Biochemist: The target is the CENP-V/GFA domain-containing protein from Alphaproteobacteria, and the binder is a 93-residue minibinder.
Target sequence: MKITGQCHCGHVTYEAEIDPERITICHCTDCQRLTGSPYRVTVRASPGGIRLTGNAPKVYLKTGTSGKKRLQYFCPECGSPLFTSGEDTENAPWGIRWGSIDQRREFAPKRQIWCRSAAPWAAKAFEGLPGNDTND
Starting design: MSKEEIIASLEALKEAVNRLKFNRAEALLQGLAKKLEKKYVEAIEKVMKENGIKVEVIKKDGKLHFSNAKEYYNIGSALVDKMIEEIKKLEKQ

Here is the predicted structure of the unmutated complex.
Amino acid sequence: MKITGQCHCGHVTYEAEIDPERITICHCTDCQRLTGSPYRVTVRASPGGIRLTGNAPKVYLKTGTSGKKRLQYFCPECGSPLFTSGEDTENAPWGIRWGSIDQRREFAPKRQIWCRSAAPWAAKAFEGLPGNDTND
Amino acid sequence: MSKEEIIASLEALKEAVNRLKFNRAEALLQGLAKKLEKKYVEAIEKVMKENGIKVEVIKKDGKLHFSNAKEYYNIGSALVDKMIEEIKKLEKQ
């Protein structure tokens, strides 16, 4: 599925190929801090499936509990979160922040992960959605 | 390398950063440092520094390198355009 997206201020713009069946809620505490929200909603993009059409995002390198680094991409002007990737930017899938996608209202989360970390009040909204206690 | 070849490599770098292919972008940038005369490497370094990229040209195993691999994730196409412009200003010797 082809989509377009942007940060809040329009400084970073992009187009991408996404899988609308691969939309995940993550309840982990890192996602809560990184988004300023009770959970993160991420849409999978295939390797090489994102093309910048505007200015580049800034990158924050976060070391996970496994010692592997996750790259967090955000707008340097307005702070809007945009993408996440591993260190293998070429051969592994990317995550796109649902809120940055222009077509975001056309699709919804299919699953949730890190459910044991979910805020109790946030978890109630997703009763009946397939979920894992930890990662996939 | 000729000036035309340098620019072609920088155009390839531009496409890599627009596609978020940062491993390729690093390989292209370090490949240029290893092959270019010092004046061209320093011109590219200057553009990066002027645009807030924390980098130094260093010598490693007898070849020039850019020191800070983590900063190349912050290189965008507009910065690469400035690199191309700076290379075009240099006189061929």
How does this design, our parent, sit on the target?

Structural biologist: First, a caution: everything here is computational. The structures are predicted, and the binding outcomes are computed from interface scores on those predicted structures, not measured in an experiment. In the model, two stretches of the binder do the work. Around the end of helix 1 and the start of helix 2, Glu15 forms a salt bridge with target Arg51, Asn18 pairs backbone to backbone with target Leu52, and Leu20 sits among target Ile50, Leu52, Phe83 and Trp94. Phe22 and Asn23 follow, near target Thr89 and Glu90. On helix 4, Tyr73 lies against target Val59 and Leu71, while the Asn74 side chain hydrogen-bonds to the backbone of Val59.

Biochemist: Take Arg19Tyr + Leu20Trp first. Arg19 lies against target Arg51, a like charge, and Leu20 fills that greasy patch. What do two aromatics do?

Structural biologist: This mutant scores far below the parent, which stays. The model no longer places the binder with confidence, so there are no new contacts to read. Tryptophan may be too large for leucine's place, but the pair can't be separated.

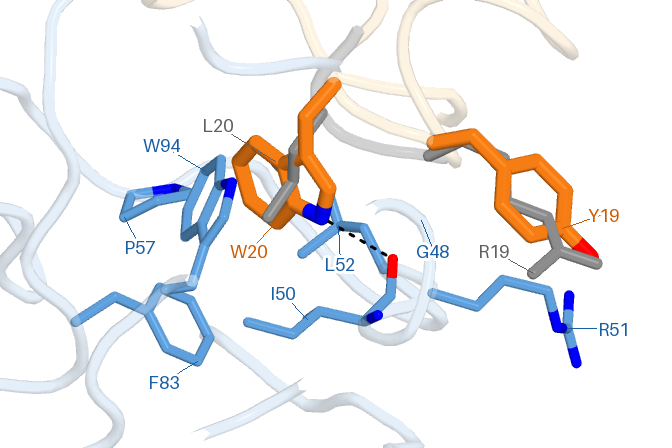
Arg19Tyr + Leu20Trp in close-up, old side chains gray, new ones orange, and target residues including Arg51, Leu52 and Trp94 blue. Here and below, any dashes link polar atoms that lie close in one sampled model; the description keeps to bonds found in a majority of the models.

Biochemist: Now a single substitution on helix 4, Tyr73Ala. The tyrosine touches target Val59 and Leu71. Does it matter?

Structural biologist: It is predicted to be harmful, and the parent is kept. The predicted pose becomes unreliable. Alanine is much smaller than tyrosine, so lost contact area is the probable cause.

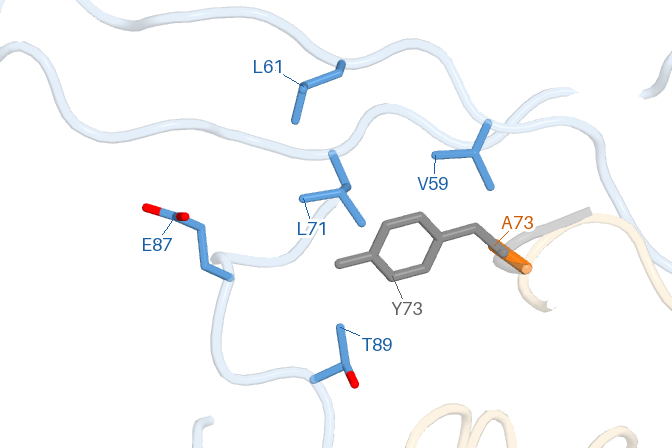
Tyr73Ala in close-up, with target Val59, Leu61 and Leu71 among the residues drawn.

Biochemist: Back to Leu20, this time alone: Leu20Tyr, in the midst of target Ile50, Leu52, Phe83 and Trp94.

Structural biologist: The model calls it harmless: it scores level with the parent, which is retained. Tyr20 keeps Leu52 and Trp94, adds target Tyr73, and its backbone hydrogen-bonds to Thr89. Against that, Phe22 loses its contact with Thr89 and its backbone hydrogen bonds to Thr89 and Glu90. Gains and losses seem to cancel.

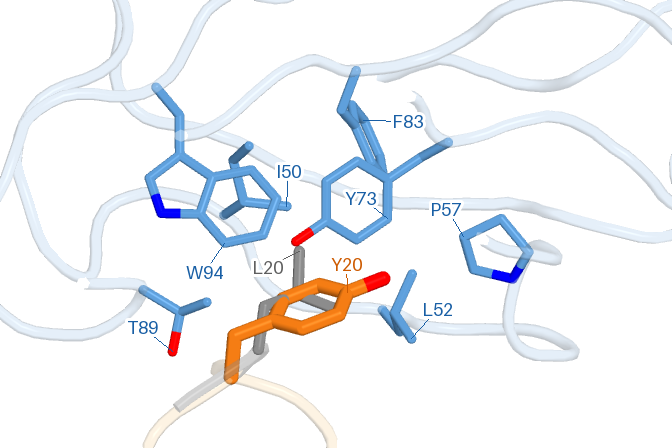
Leu20Tyr in close-up, with target Leu52, Tyr73, Thr89 and Trp94 among the residues drawn.

Biochemist: Next, Glu15Asn + Lys21Pro. Glu15 holds the salt bridge to target Arg51, and Lys21 rests on target Glu90.

Structural biologist: By the model, this mutant is far less likely to bind, so the parent is unchanged. No trustworthy placement emerges. Both substitutions remove a charge that faces its opposite on the target, which may explain the drop, though not which one costs more.

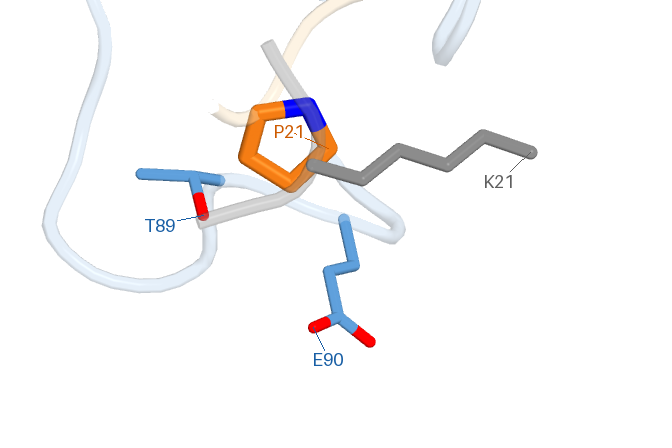
Lys21Pro in close-up, with target Thr89 and Glu90.

Biochemist: What about a position at the margin? Gly76Ile replaces a loop glycine that only grazes target Ala56.

Structural biologist: It scores below the parent and is set aside. Ile76 finds no lasting contact of its own, and the backbone hydrogen bond of Asn23 moves from Glu90 to Thr89. Those small shifts don't really explain the loss.

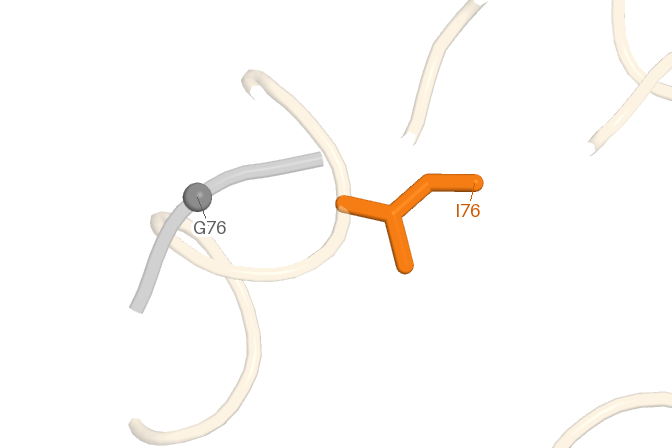
Gly76Ile in close-up, the old binder laid onto the new pose, with no target residue close enough to be drawn.

Biochemist: Glu15His + Arg19Lys returns to target Arg51, which Glu15 bridges and Arg19 lies against.

Structural biologist: Expect a much weaker binder, according to the predictions; the parent stands. The pose is again too uncertain to interpret. Histidine lacks glutamate's firm negative charge, and lysine keeps a positive charge near Arg51, so the balance there probably worsens.

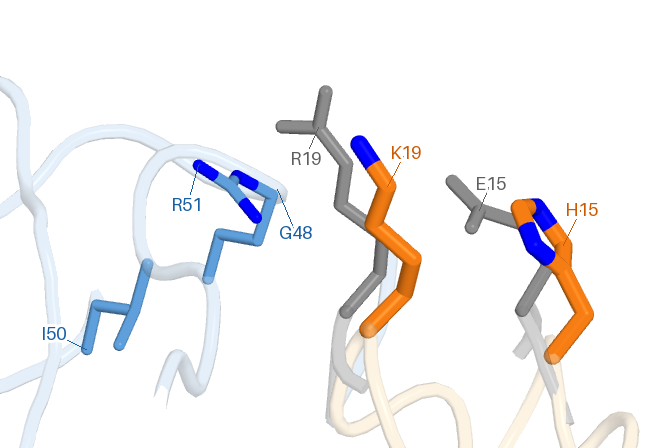
Glu15His + Arg19Lys in close-up, with target Gly48, Ile50 and Arg51.

Biochemist: On helix 4, try Lys70Arg + Tyr73Lys. Lys70 has no steady contact, while Tyr73 covers target Val59 and Leu71.

Structural biologist: The pair is predicted to be harmful, and the parent stays in place. Lys73 still reaches Val59 and Leu71, and Phe22 gains Trp94. However, Phe22 loses its backbone hydrogen bond to Thr89, and Asn74 loses its bond to the Val59 backbone. A charged lysine is likely a poor match for those nonpolar neighbours.

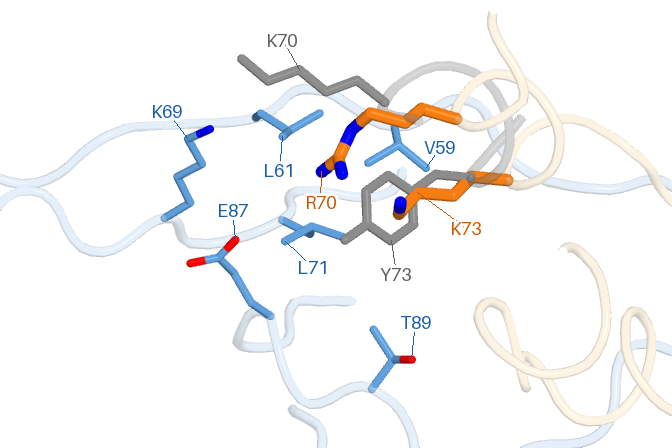
Lys70Arg + Tyr73Lys in close-up, with target Val59, Leu61, Lys69 and Leu71 among the residues drawn.

Biochemist: Consider Asn23Leu + Tyr73Gly. Asn23 hydrogen-bonds to target Thr89 and, through its backbone, to Glu90; Tyr73 is on Val59 and Leu71.

Structural biologist: It falls far below the parent, which is kept. The model can't settle the complex. Leucine can't replace asparagine's side-chain hydrogen bonds and glycine has no side chain to cover the target, so either change could be responsible.

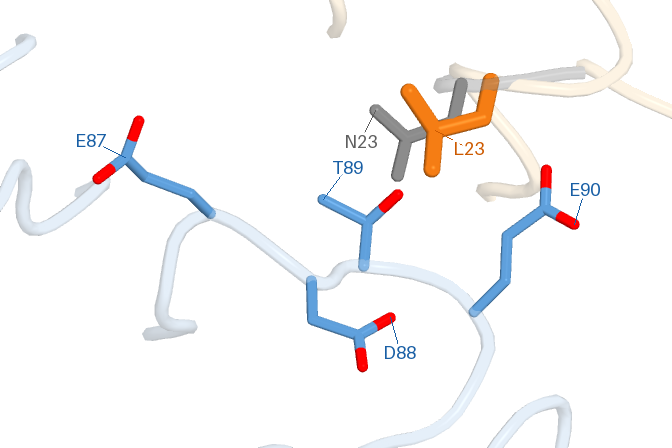
Asn23Leu in close-up, with target Glu87, Asp88, Thr89 and Glu90.

Biochemist: Arg19 by itself, then: Arg19Leu, at the residue lying against target Arg51.

Structural biologist: This one is more likely to bind, by the model, and becomes the new parent. Leu19 still lies against Arg51. The likely benefit is that two positive charges no longer face each other.

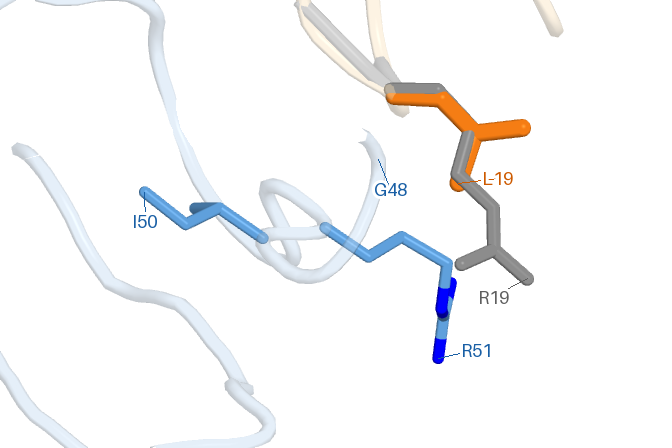
Arg19Leu in close-up, with target Gly48, Ile50 and Arg51.

Biochemist: With Leu19 in the parent, consider Asn18Met + Asn74Trp. Asn18 pairs with the Leu52 backbone through its own backbone, and the Asn74 side chain bonds to the backbone of Val59.

Structural biologist: The mutant is expected to be a far weaker binder, so the Leu19 parent remains. Its placement is not dependable. Tryptophan can't readily stand in for asparagine's amide at position 74, but the effect of Asn18Met is not isolated.

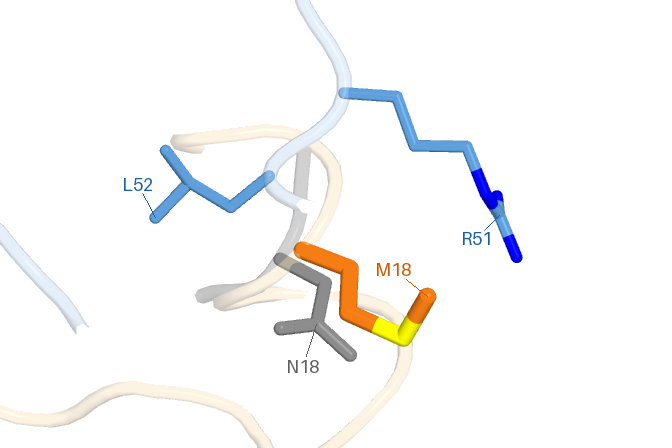
Asn18Met in close-up, with target Arg51 and Leu52.

Biochemist: Leu20Val trims the side chain among target Ile50, Leu52, Phe83 and Trp94. How does it fare?

Structural biologist: It scores far below the parent, which doesn't change. Confidence in the pose collapses. Valine is smaller than leucine and perhaps fills the patch less well.

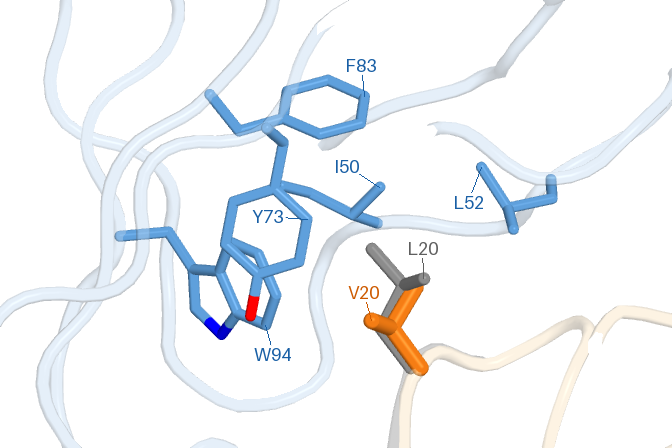
Leu20Val in close-up, with target Ile50, Leu52, Phe83 and Trp94 among the residues drawn.

Biochemist: Lys21Tyr + Tyr73Lys changes both stretches. Lys21 touches target Glu90; in this parent, Tyr73 covers Leu61 as well as Val59 and Leu71.

Structural biologist: The combination is predicted to be harmful and isn't adopted. Tyr21 reaches Gly48 and Glu90, and Phe22 picks up Leu71 and target Tyr73. Yet Lys73 loses Leu61, Leu20 loses Ile50, and Phe22 gives up its backbone hydrogen bonds to Thr89 and Glu90. Lysine's charge again looks ill suited to the nonpolar surface, though Lys21Tyr may contribute.

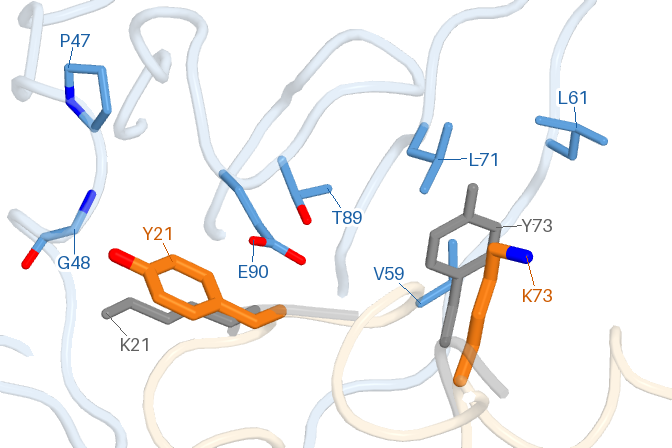
Lys21Tyr + Tyr73Lys in close-up, with target Gly48, Val59, Leu61, Leu71 and Glu90 among the residues drawn.

Biochemist: Would a greasy but non-aromatic residue serve there? Tyr73Ile is the only change, against target Val59, Leu61 and Leu71.

Structural biologist: It is less likely to bind, by the model, and the parent holds. Ile73 retains only Val59. Phe22 gains target Tyr73 but loses its backbone hydrogen bond to Thr89, Asn23 loses one to Glu90, and Lys70 drops Leu61. Isoleucine's smaller side chain probably covers too little.

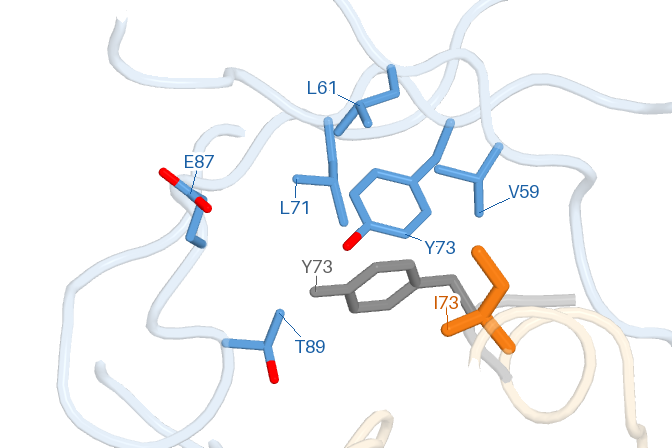
Tyr73Ile in close-up, with target Val59, Leu61, Leu71 and Tyr73 among the residues drawn.

Biochemist: And Leu20Val + Tyr73Ile together, touching the Ile50 patch and the Val59 patch at once?

Structural biologist: Far below the parent, which carries on. The modelled pose can't be relied on. Both side chains shrink, and each substitution alone is also predicted to be harmful, so the result is consistent.

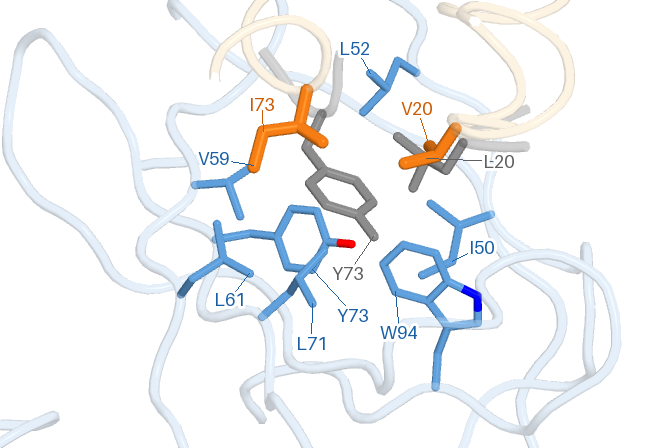
Leu20Val + Tyr73Ile in close-up, with target Ile50, Leu52, Val59, Leu61 and Trp94 among the residues drawn.

Biochemist: Leu20Ala + Phe22Val comes next. Leu20 fills the Ile50 patch; Phe22 lies on target Thr89 and bonds through its backbone to Thr89 and Glu90.

Structural biologist: The model expects a much weaker binder, and the parent is untouched. There is no reliable interface to describe. Two nonpolar side chains are cut down, so lost bulk is a fair guess, with the blame unassigned.

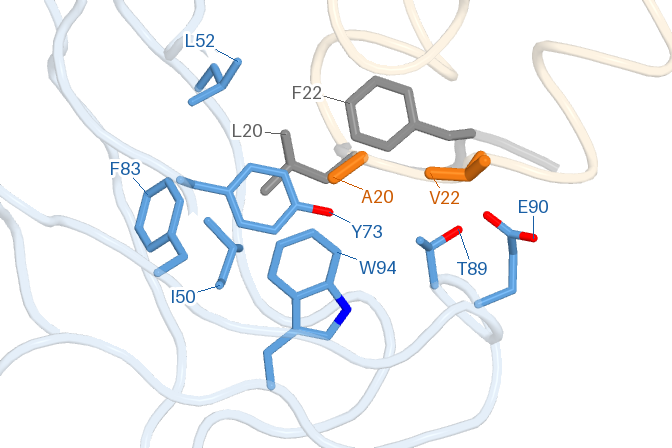
Leu20Ala + Phe22Val in close-up, the variant laid onto the earlier design's pose, with target Leu52, Phe83, Thr89 and Trp94 among the residues drawn.

Biochemist: Lys70Asn + Tyr73Leu: Lys70 touches target Leu61 but sits near the like-charged Lys69, and Tyr73 covers Val59, Leu61 and Leu71.

Structural biologist: This pair scores below the parent and isn't carried forward. Asn70 has only faint contact with Leu61 and Lys69. Leu73 keeps Val59 and Leu71 but not Leu61, and Asn23 loses a hydrogen bond to Glu90, while Phe22 gains target Tyr73. Leucine lacks tyrosine's aromatic ring, a plausible part of the cost.

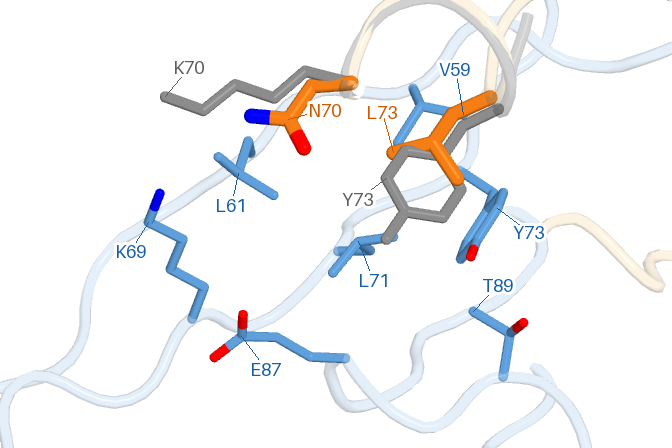
Lys70Asn + Tyr73Leu in close-up, with target Val59, Leu61, Lys69 and Leu71 among the residues drawn.

Biochemist: Tyr73Phe + Ile75Leu keeps the ring at 73, over target Val59, Leu61 and Leu71, and alters Ile75, which has no steady contact.

Structural biologist: It is predicted to be strongly helpful, scoring far above the parent, and takes over as parent. Phe73 keeps all three contacts, adds Glu87 and Thr89, and its backbone hydrogen-bonds to target Tyr73. Leu75 only brushes Ala56. Elsewhere, Leu20 gains a backbone hydrogen bond to Thr89 and Asn23 a hydrogen bond to Asp88. Phenylalanine keeps the ring without the polar hydroxyl, which may suit this nonpolar surface, but Ile75Leu could share the credit.

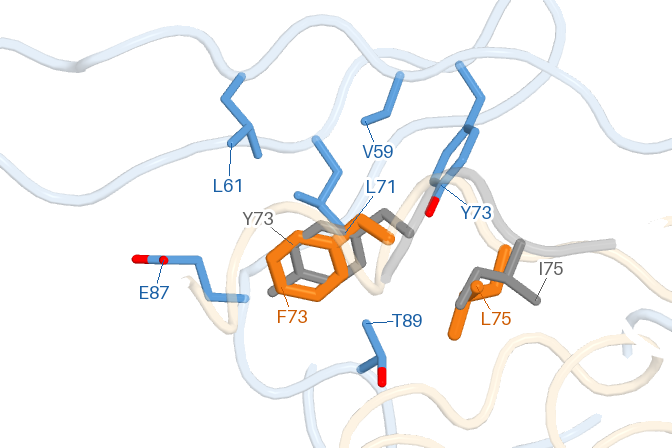
Tyr73Phe + Ile75Leu in close-up, with target Val59, Leu61, Leu71, Tyr73, Glu87 and Thr89.

Biochemist: On the parent with Leu19, Phe73 and Leu75, try Lys21Met + Ser77Asp. Lys21 rests on target Glu90, and Ser77 just reaches Gly54.

Structural biologist: The mutant is far less likely to bind, by the model, and the parent stays. Met21 still touches Glu90, but Asp77 has no steady contact. Leu20 loses its backbone hydrogen bond to Thr89, and Asn23 loses hydrogen bonds to Asp88 and Glu90. Methionine can't offer Glu90 a positive charge, one possible reason, with Ser77Asp also in play.

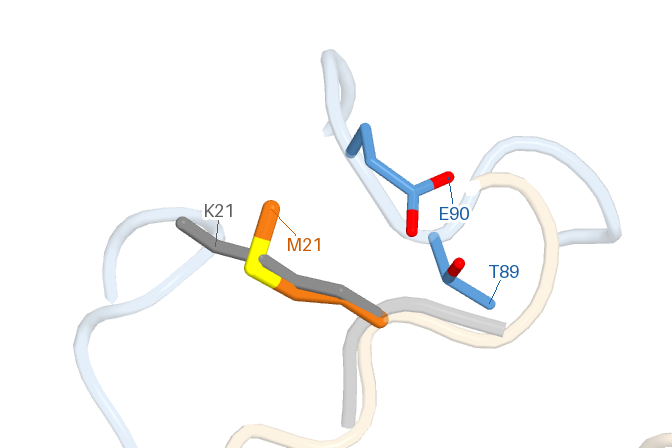
Lys21Met in close-up, with target Thr89 and Glu90.

Biochemist: Leu20Met + Lys21Arg swaps like for like: Leu20 sits in the Ile50 patch with its backbone bonded to Thr89, and Lys21 lies on Glu90.

Structural biologist: The mutant is expected to be a weaker binder, and the parent is kept. Met20 holds all four old side-chain contacts and adds target Tyr73, and Arg21 stays on Glu90. The backbone hydrogen bond from position 20 to Thr89 is gone, but that may not account for the whole drop.

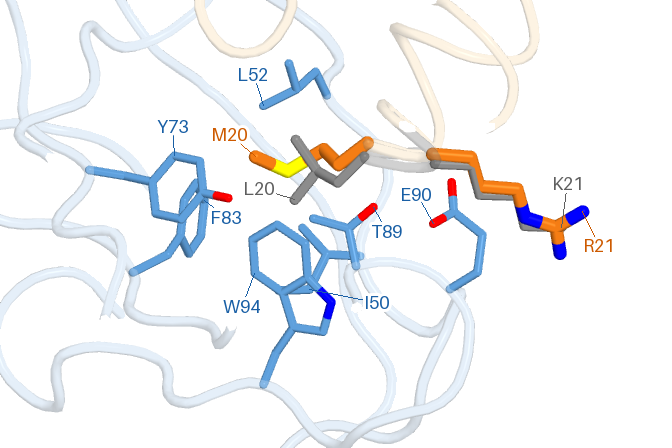
Leu20Met + Lys21Arg in close-up, with target Ile50, Leu52, Tyr73, Phe83 and Glu90 among the residues drawn.

Biochemist: So which design stands as the overall best, and how does it differ from the start?

Structural biologist: The one carrying Arg19Leu, Tyr73Phe and Ile75Leu, which scores far above the starting design.
Final design: MSKEEIIASLEALKEAVNLLKFNRAEALLQGLAKKLEKKYVEAIEKVMKENGIKVEVIKKDGKLHFSNAKEYFNLGSALVDKMIEEIKKLEKQ

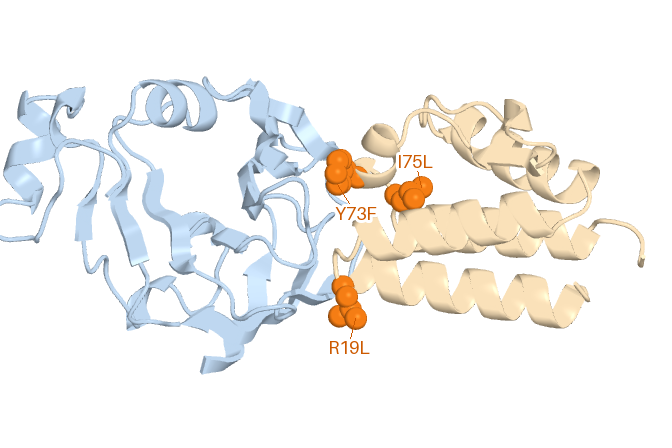
The whole final complex, target pale blue and binder pale orange, with the side chains that differ from the start as orange spheres.

Biochemist: What, then, does this target want from a binder?

Structural biologist: The predictions favor a broad aromatic at binder position 73, over target Val59, Leu61 and Leu71. Phenylalanine does best, albeit alongside Ile75Leu; alanine and isoleucine fall short alone, and lysine, leucine and glycine do so in pairs. At position 20, leucine fits the patch of Ile50, Leu52, Phe83 and Trp94. Tyrosine is tolerated in the starting design, but valine is strongly disfavored, and tryptophan, alanine and methionine do poorly in combinations.

Near target Arg51, the predictions favor a nonpolar leucine at 19 over a positive charge, and a negative charge at 15, though Glu15 is only ever changed with a partner. Lysine at 21, facing Glu90, and the asparagines at 18, 23 and 74 are best kept, with the same doubt: none is tested alone. Avoid shrinking the nonpolar contacts, placing charge against the Val59 patch, or assuming a marginal site such as Gly76 is free to change.